The target is an FCP1 homology domain-containing protein from the Telluria group.

Target sequence: MENDDDMRHDTRSLVFLDMDDVLCLDDVHHSGLLLKIFEQTIPDYPEMWQRLVDFGAAENLRQLHAEFKPVYVISSSWATYLDREQMCEALTRTQLQFVVQNLHAEWRTPRALSSSRRDEIEGWLEAHREPSQPFIIIDDSWSGTCLAHSPLALDGHVVLCRSGFGFTKKRLKEACRQLQRQGAVGGSAPRER

Starting nanobody, numbered sequentially along its chain: QVQLVESGGGLVQAGGSLRLSCAASGRTDIIFVMAWFRQAPGKEREFVAAVNRDGSTNYADSVKGRFTISRDNAKNTVFLQMNSLKPEDTAVYYCAAGLRDKRSTNPRAYAYWGQGTQVTVSS

A model of the two together, with the target as the first chain:
């Protein structure tokens, strides 16, 4: 039996996670080759998995996870051509199992040919966000251009990575500050009821 | 699977114009960036221009002001309008498609390629 005086206190933060230019910085080992491996049009090879995700960016995301234990929603072009099982396999093979273990049931933003990244995220939020649930968006300045001057950015929900640099320590600190301002609590707090 | 087919190449006098087209077929919903590269005999394949879904572009310095890339998302086709052509523009022109929302100048960043179309600019 669960007694809860405020659903917001029990609701984990959301992280809308982009892949390219956030965690995936290599120009050669990229999602295009990943898709070809899954389609079996090129053979699987170890260097692809070793290079696809930047180690430093992943470690910074792991630190964000250690502090907030958020739930992840994939807000990436990867979700256009990978299904959930394929996405989870790629995350697992690149040492991002903690994302898999904490992936939202509605795991990706809706995708349409002409929609903006902002429209996709706002659509997901309208349909699935719990009232007052803390959230941040981790995207890059190229694919996330429409976010930079949006109400989402003005309200402190957007972290934009510079192209070529990804999710740096500086961006980690920005993400943490934004979640803290929203009242997000660490994932280690037990349910009081 | 994505297939790319270029057309519009040919022989033209210096100062003239050509318009290249590249039609994408198959899983065109996964294409975010389309680009043109070119390769002259004995040289490395070099970046010419790229365009993403929202119409944003970038160009190699050697073609800025002379070439215009454009995209018709409904027809899954990218175009390269080439004006004020010079003999040094002579090359095989290749269409490329990328799955990332990034207009890279590195040919290895692109997952799909056409067979190319010859452009020859005579003096």
């Amino acid at each position: 039996m669960e007694n809860d005086d405020d659903m917001r206190h029990d609701t984990r933060s959301l992280v809308f996670l982009d892949m390219d230019d956030v965690l995936c910085l290599d120009d050669v080992h990229h999602s295009g080759l990943l898709l070809k491996i899954f389609e079996q049009t090129i053979p699987d090879y170890p260097e692809m998995w070793q290079r696809l995700v930047d180690f430093g960016a992943a470690e910074n995301l792991r630190q964000l996870h250690a502090e907030f234990k958020p739930v992840y929603v994939i807000s990436s072009s990867w979700a256009t051509y990978l299904d959930r099982e394929q996405m989870c396999e790629a995350l697992t093979r690149t040492q991002l199992q903690f994302v898999v273990q904490n992936l939202h049931a509605e795991w990706r933003t809706p995708r349409a040919l002409s929609s903006s990244r902002r429209d996709e995220i706002e659509g997901w939020l309208e349909a699935h966000r719990e009232p007052s649930q803390p959230f941040i968006i981790i995207d890059d300045s190229w694919s996330g251009t429409c976010l930079a001057h949006s109400p989402l950015a003005l309200d402190g929900h957007v972290v934009l990575c510079r192209s070529g640099f990804g999710f740096t320590k500086k961006r980690l600190k920005e993400a943490c500050r934004q979640l803290q301002r929203q009242g997000a609590v660490g994932g280690s707090a037990p349910r009081e009821r | 699977q994505v297939q790319l087919v270029e057309s519009g190449g040919g022989l033209v006098q210096a100062g003239g114009s050509l318009r290249l087209s590249c039609a994408a077929s198959g899983r065109t919903d996964i294409i975010f960036v389309m680009a043109w590269f070119r390769q002259a005999p004995g040289k490395e394949r070099e970046f010419v221009a790229a365009v993403n879904r929202d119409g944003s572009t970038n160009y190699a310095d050697s073609v800025k002001g002379r070439f215009t890339i454009s995209r018709d998302n409904a027809k899954n086709t990218v175009f390269l309008q080439m004006n004020s052509l010079k003999p040094e523009d002579t090359a095989v022109y290749y269409c490329a498609a990328g799955l990332r929302d990034k207009r890279s100048t590195n040919p290895r960043a692109y997952a799909y390629w056409g067979q190319g179309t010859q452009v020859t600019v005579s003096s």

All the structures and binding effects that follow are predicted by computation, not measured.

## Variant 1: F32Y/S104D

We begin with F32Y/S104D, which is predicted to bind worse than the starting design. Originally, the binder's F32, in CDR1, rests against target S77 and T80, while its S104, in CDR3, hydrogen-bonds to target D27. The variant has no reliable pose, but an aspartate facing D27 would plausibly be repelled.

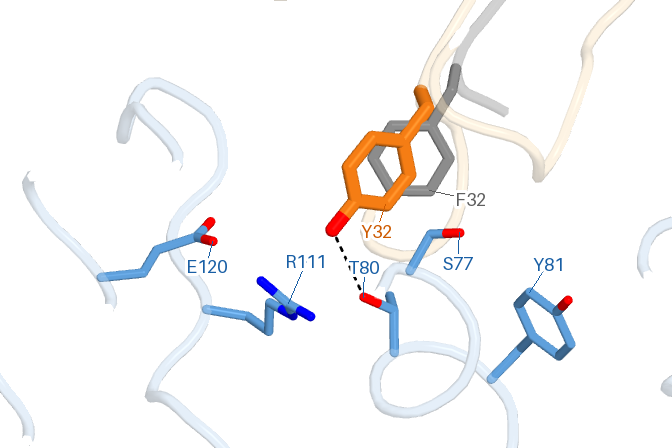
F32Y near target S77, T80 and Y81, with the old side chain gray, the new one orange and target residues blue. Dashes in these pictures mark polar contacts in a single prediction; the text counts only contacts that most of the models share.

## Variant 2: R108G/A109Y

The CDR3 pair R108G/A109Y comes out far behind in the prediction. The original residues touch target V28 and D27 respectively, and both hydrogen-bond through their backbones to target H30. With no trustworthy pose, we can only suspect that glycine loosens the loop or tyrosine crowds it.

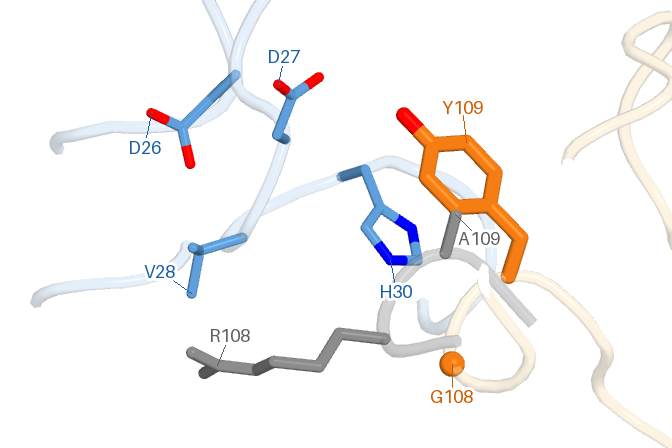
R108G/A109Y beside target D27, V28 and H30.

## Variant 3: R103Y/S104G

Staying in CDR3, R103Y/S104G gives weaker predicted binding than the start. Tyrosine lies against target W142 much as arginine did, but glycine has no hydroxyl to offer target D27. That missing hydrogen bond may be the cost, though removing a positive charge near an acidic surface could also matter.

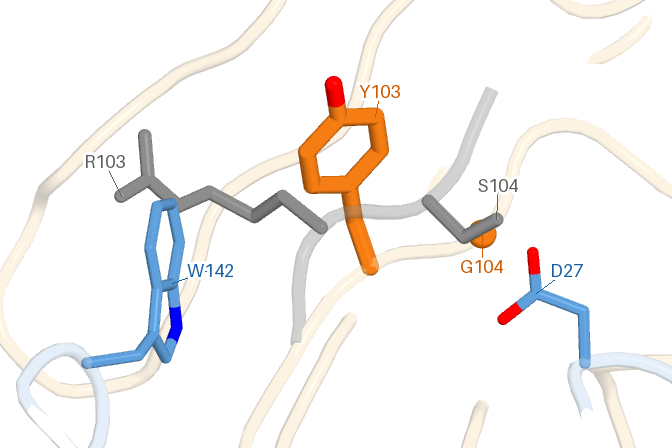
R103Y/S104G with target D27 and W142.

## Variant 4: S56N/R108A

Next is S56N/R108A, which outperforms the start in silico. In CDR2, serine 56 had no lasting contact. The longer asparagine reaches target W142 and T145, touching both and hydrogen-bonding to T145 and the W142 backbone. Nearby, the binder's N58 and D101 also engage W142, although its A111 and Y112 lose their hold on target K36.

In CDR3, alanine 108 keeps the contact with target V28 and the backbone bond to H30. The contacts thus point toward N56, but the swaps are not tested separately. We carry both forward in the best design so far.

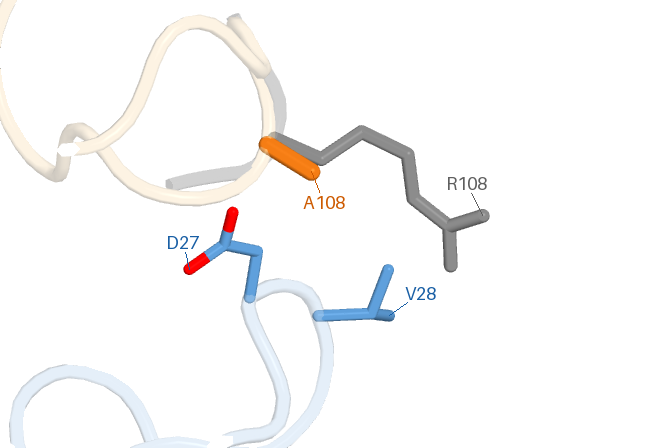
R108A next to target D27 and V28.

## Variant 5: F32L/A50Y

Adding F32L/A50Y gives what is expected to be a weaker binder than variant 4. Leucine 32 only grazes target S77, where phenylalanine covered S77 and T80. In CDR2, tyrosine 50 leans on target W142, which alanine hardly reached, but the binder's N56 loses its hydrogen bonds. Perhaps the added bulk disturbs its neighbors' fit.

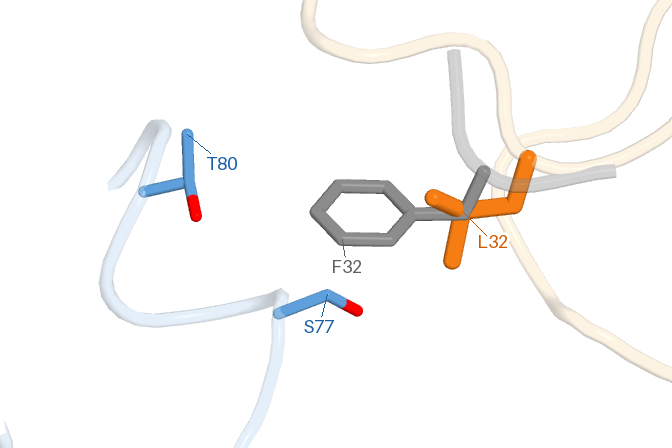
F32L alongside target S77 and T80.

## Variant 6: N52F/D101Y

N52F/D101Y underperforms the best design so far in silico. Both original residues hydrogen-bond to target W142, N52 from CDR2 and D101 from CDR3. Phenylalanine finds no stable contact, tyrosine keeps only the contact with target S143, and the binder's N56 bonds disappear too. This patch seems to prefer well-placed polar groups to extra rings.

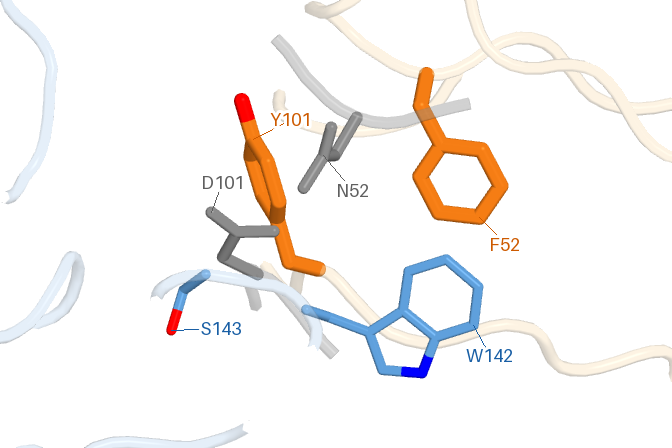
N52F/D101Y with target W142 and S143.

## Variant 7: F32Y/N52G

With F32Y/N52G, predicted binding is weaker. Tyrosine 32 stays against target S77 and adds a hydrogen bond to T80. Glycine 52, however, gives up target W142, and the binder's N56 lets go of it as well. Taken with variant 6, this suggests that N52 helps seat CDR2.

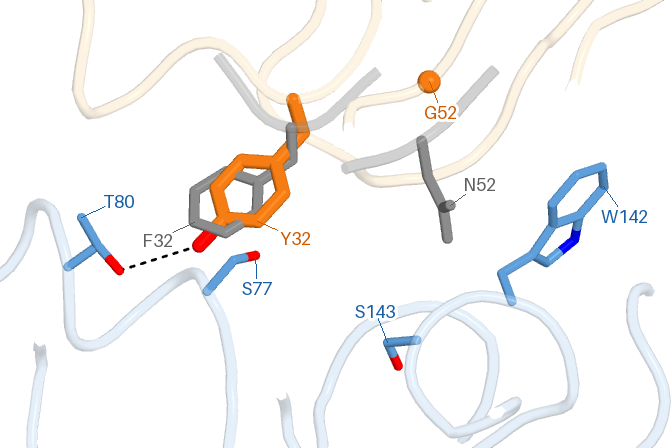
F32Y/N52G among target S77, T80, W142 and S143.

## Variant 8: R53N/R100W

R53N/R100W is predicted to bind far worse than the best design so far. Arginine 53, in CDR2, only brushed target L113, and asparagine makes no persistent contact. Arginine 100, in CDR3, lay against target D20 and H30, with a hydrogen bond to the D26 backbone and a salt bridge to D27. Tryptophan touches all these residues but forms neither polar link. A large, mostly nonpolar ring probably suits this acidic site poorly.

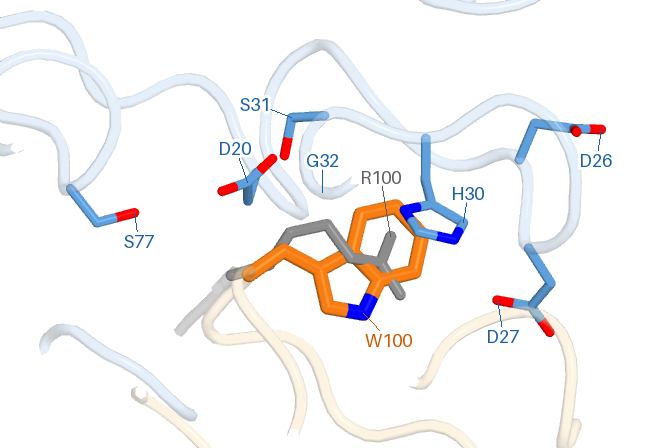
R100W amid target D20, D26, D27 and H30.

## Variant 9: F32E/L99F

The prediction puts F32E/L99F far behind. Glutamate 32 trades the contact with target T80 for a salt bridge to target R111, but the binder's R53 now sits close to that same positive charge. In CDR3, phenylalanine 99 preserves leucine's contacts with target G32, L35 and Y81 while losing its backbone bond to Y81. Repulsion or a shifted CDR3 might outweigh the new salt bridge.

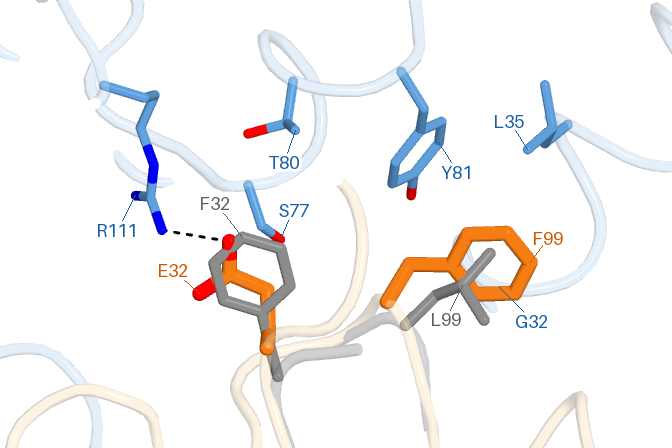
F32E/L99F with target G32, L35, S77, Y81 and R111.

## Variant 10: N56S/L99G

N56S/L99G is expected to be a much weaker binder. It cannot be placed on the target with confidence, so we reason from what is removed. Serine takes away the amide that reached target W142 and T145, and glycine deletes the hydrophobic side chain lying on target G32, L35 and Y81. Either loss could contribute.

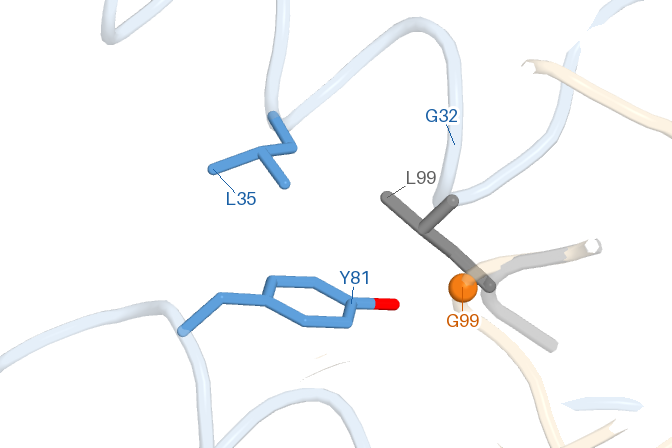
L99G near target G32, L35 and Y81.

## Variant 11: F32Y/N56F

For F32Y/N56F, predicted binding is much weaker. Phenylalanine 56 still touches target T145, but leaves W142 and cannot replace the amide's hydrogen bonds. Tyrosine 32 meets target S77, this time without bonding to T80. The binder's R53 also approaches target R111 again, so repulsion may compound the lost bonds.

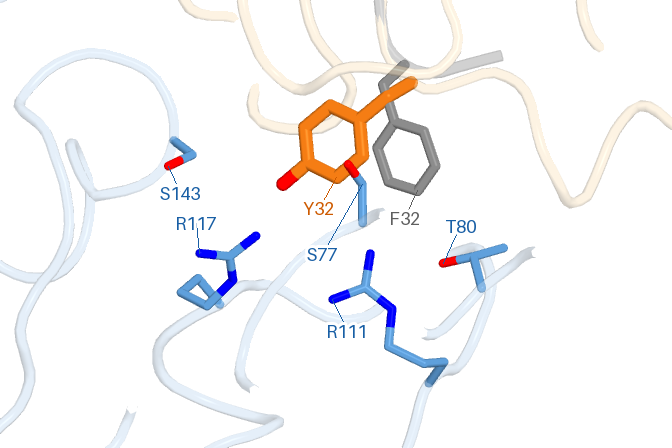
F32Y beside target S77, T80 and R111.

## Variant 12: R27V/R100I

R27V/R100I underperforms by a wide margin in silico. The binder's R27, in CDR1, only skimmed target E39 and T80, and valine holds neither. Isoleucine 100 fits against target D20, H30 and S31, but drops the polar links to D26 and D27. As with tryptophan, a likely problem is a greasy side chain covering polar groups without bonding to them.

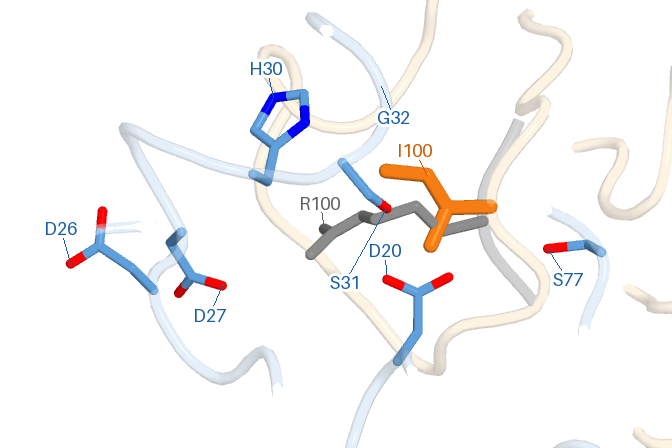
R100I among target D20, D27, H30 and S31.

## Variant 13: N56Y/N58Y

Back in CDR2, N56Y/N58Y comes out behind in the prediction. Tyrosine 58 touches target W142, as asparagine already did. Tyrosine 56 retains contact with target T145 but loses W142 and the hydrogen bonds. Its hydroxyl could bond in principle, but presumably sits too far out to stand in for the amide.

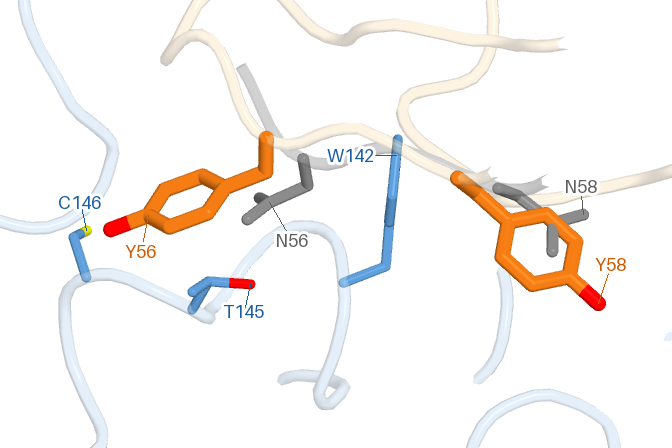
N56Y/N58Y with target W142, T145 and C146.

## Variant 14: A50M/N106L

A50M/N106L is predicted to bind far worse, so variant 4 remains the best design so far. Methionine 50 reaches target W142, and the binder's N56 loses its hydrogen bonds, just as it did with tyrosine at 50. In CDR3, leucine 106 takes over asparagine's contact with target D27, putting a nonpolar group against a charge. Either could hurt, though the contacts do not clearly explain so large a drop.

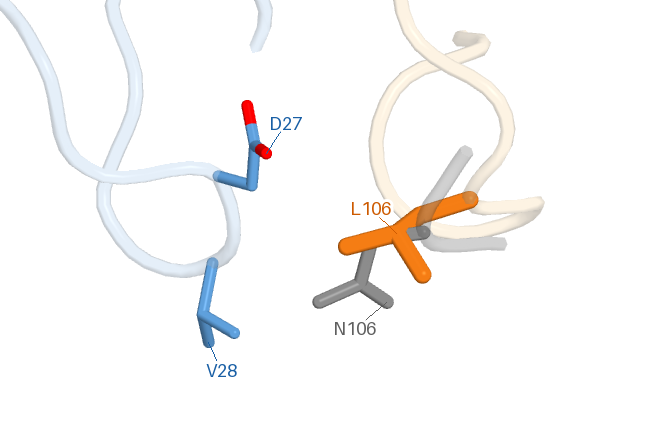
N106L next to target D27 and V28.

## Variant 15: R100S/A111N

R100S/A111N comes out ahead of variant 4 in the prediction. Serine 100 surrenders the salt bridge to target D27 and instead hydrogen-bonds to target H30 and S31 and to the backbone of S31 and G32. Further along CDR3, alanine 111 scarcely reached target K36, whereas asparagine settles against target G32 and bonds to its backbone.

Elsewhere, the binder's R27 gains a salt bridge to target E39 and its V33 meets target W142, while its L99 loses packing against target Y81. Arginine at 100 is evidently dispensable here, perhaps because other polar bonds take over, though neither swap can take sole credit. Both are kept.

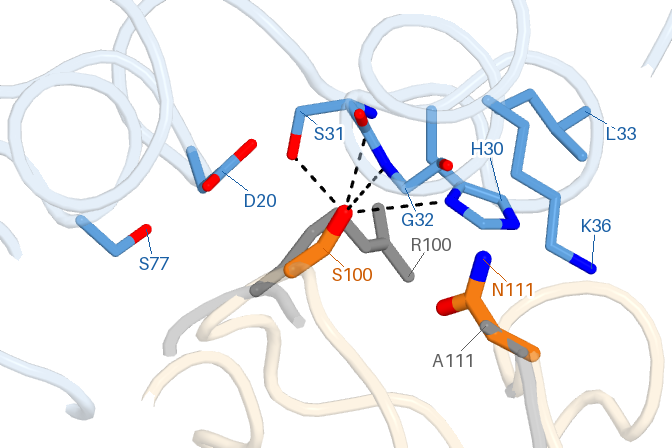
R100S/A111N with target H30, S31, G32 and K36.

## What this target wants

The best design overall carries S56N/R100S/R108A/A111N. It is predicted to bind far better than the start, and its interface is modelled with confidence.

Final sequence: QVQLVESGGGLVQAGGSLRLSCAASGRTDIIFVMAWFRQAPGKEREFVAAVNRDGNTNYADSVKGRFTISRDNAKNTVFLQMNSLKPEDTAVYYCAAGLSDKRSTNPAAYNYWGQGTQVTVSS

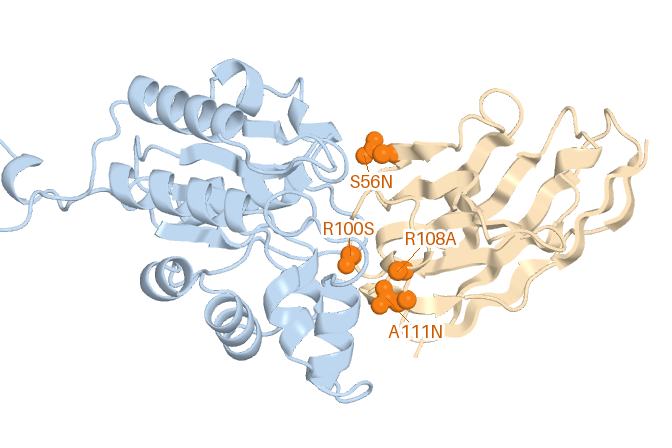
The whole final complex, with the target pale blue, the binder pale orange and the side chains that differ from the start as orange spheres.

Since the swaps come in pairs, our lessons about single positions are inferences. Around target W142 and T145, the predictions favor compact polar side chains on the binder: asparagines at 52, 56 and 58 and aspartate at 101, with a small alanine at 50.

Along target H30, S31 and G32, they favor hydrogen-bonding partners, serine at binder position 100 and asparagine at 111. Alanine suffices at 108 and 109, where the backbone does the bonding. The binder's K102, S104 and N106 offer positive or polar groups to the acidic patch around target D21 and D27. Hydrophobic packing comes from the binder's L99, on target G32 and L35, and its F32, on target S77, T80 and Y81.

The predictions argue against bulky residues at binder positions 50, 52 and 56, nonpolar ones at 100 and 106, an acid at 104, and replacing F32 or L99. Above all, they favor edits that add hydrogen bonds while leaving the network around target W142 intact.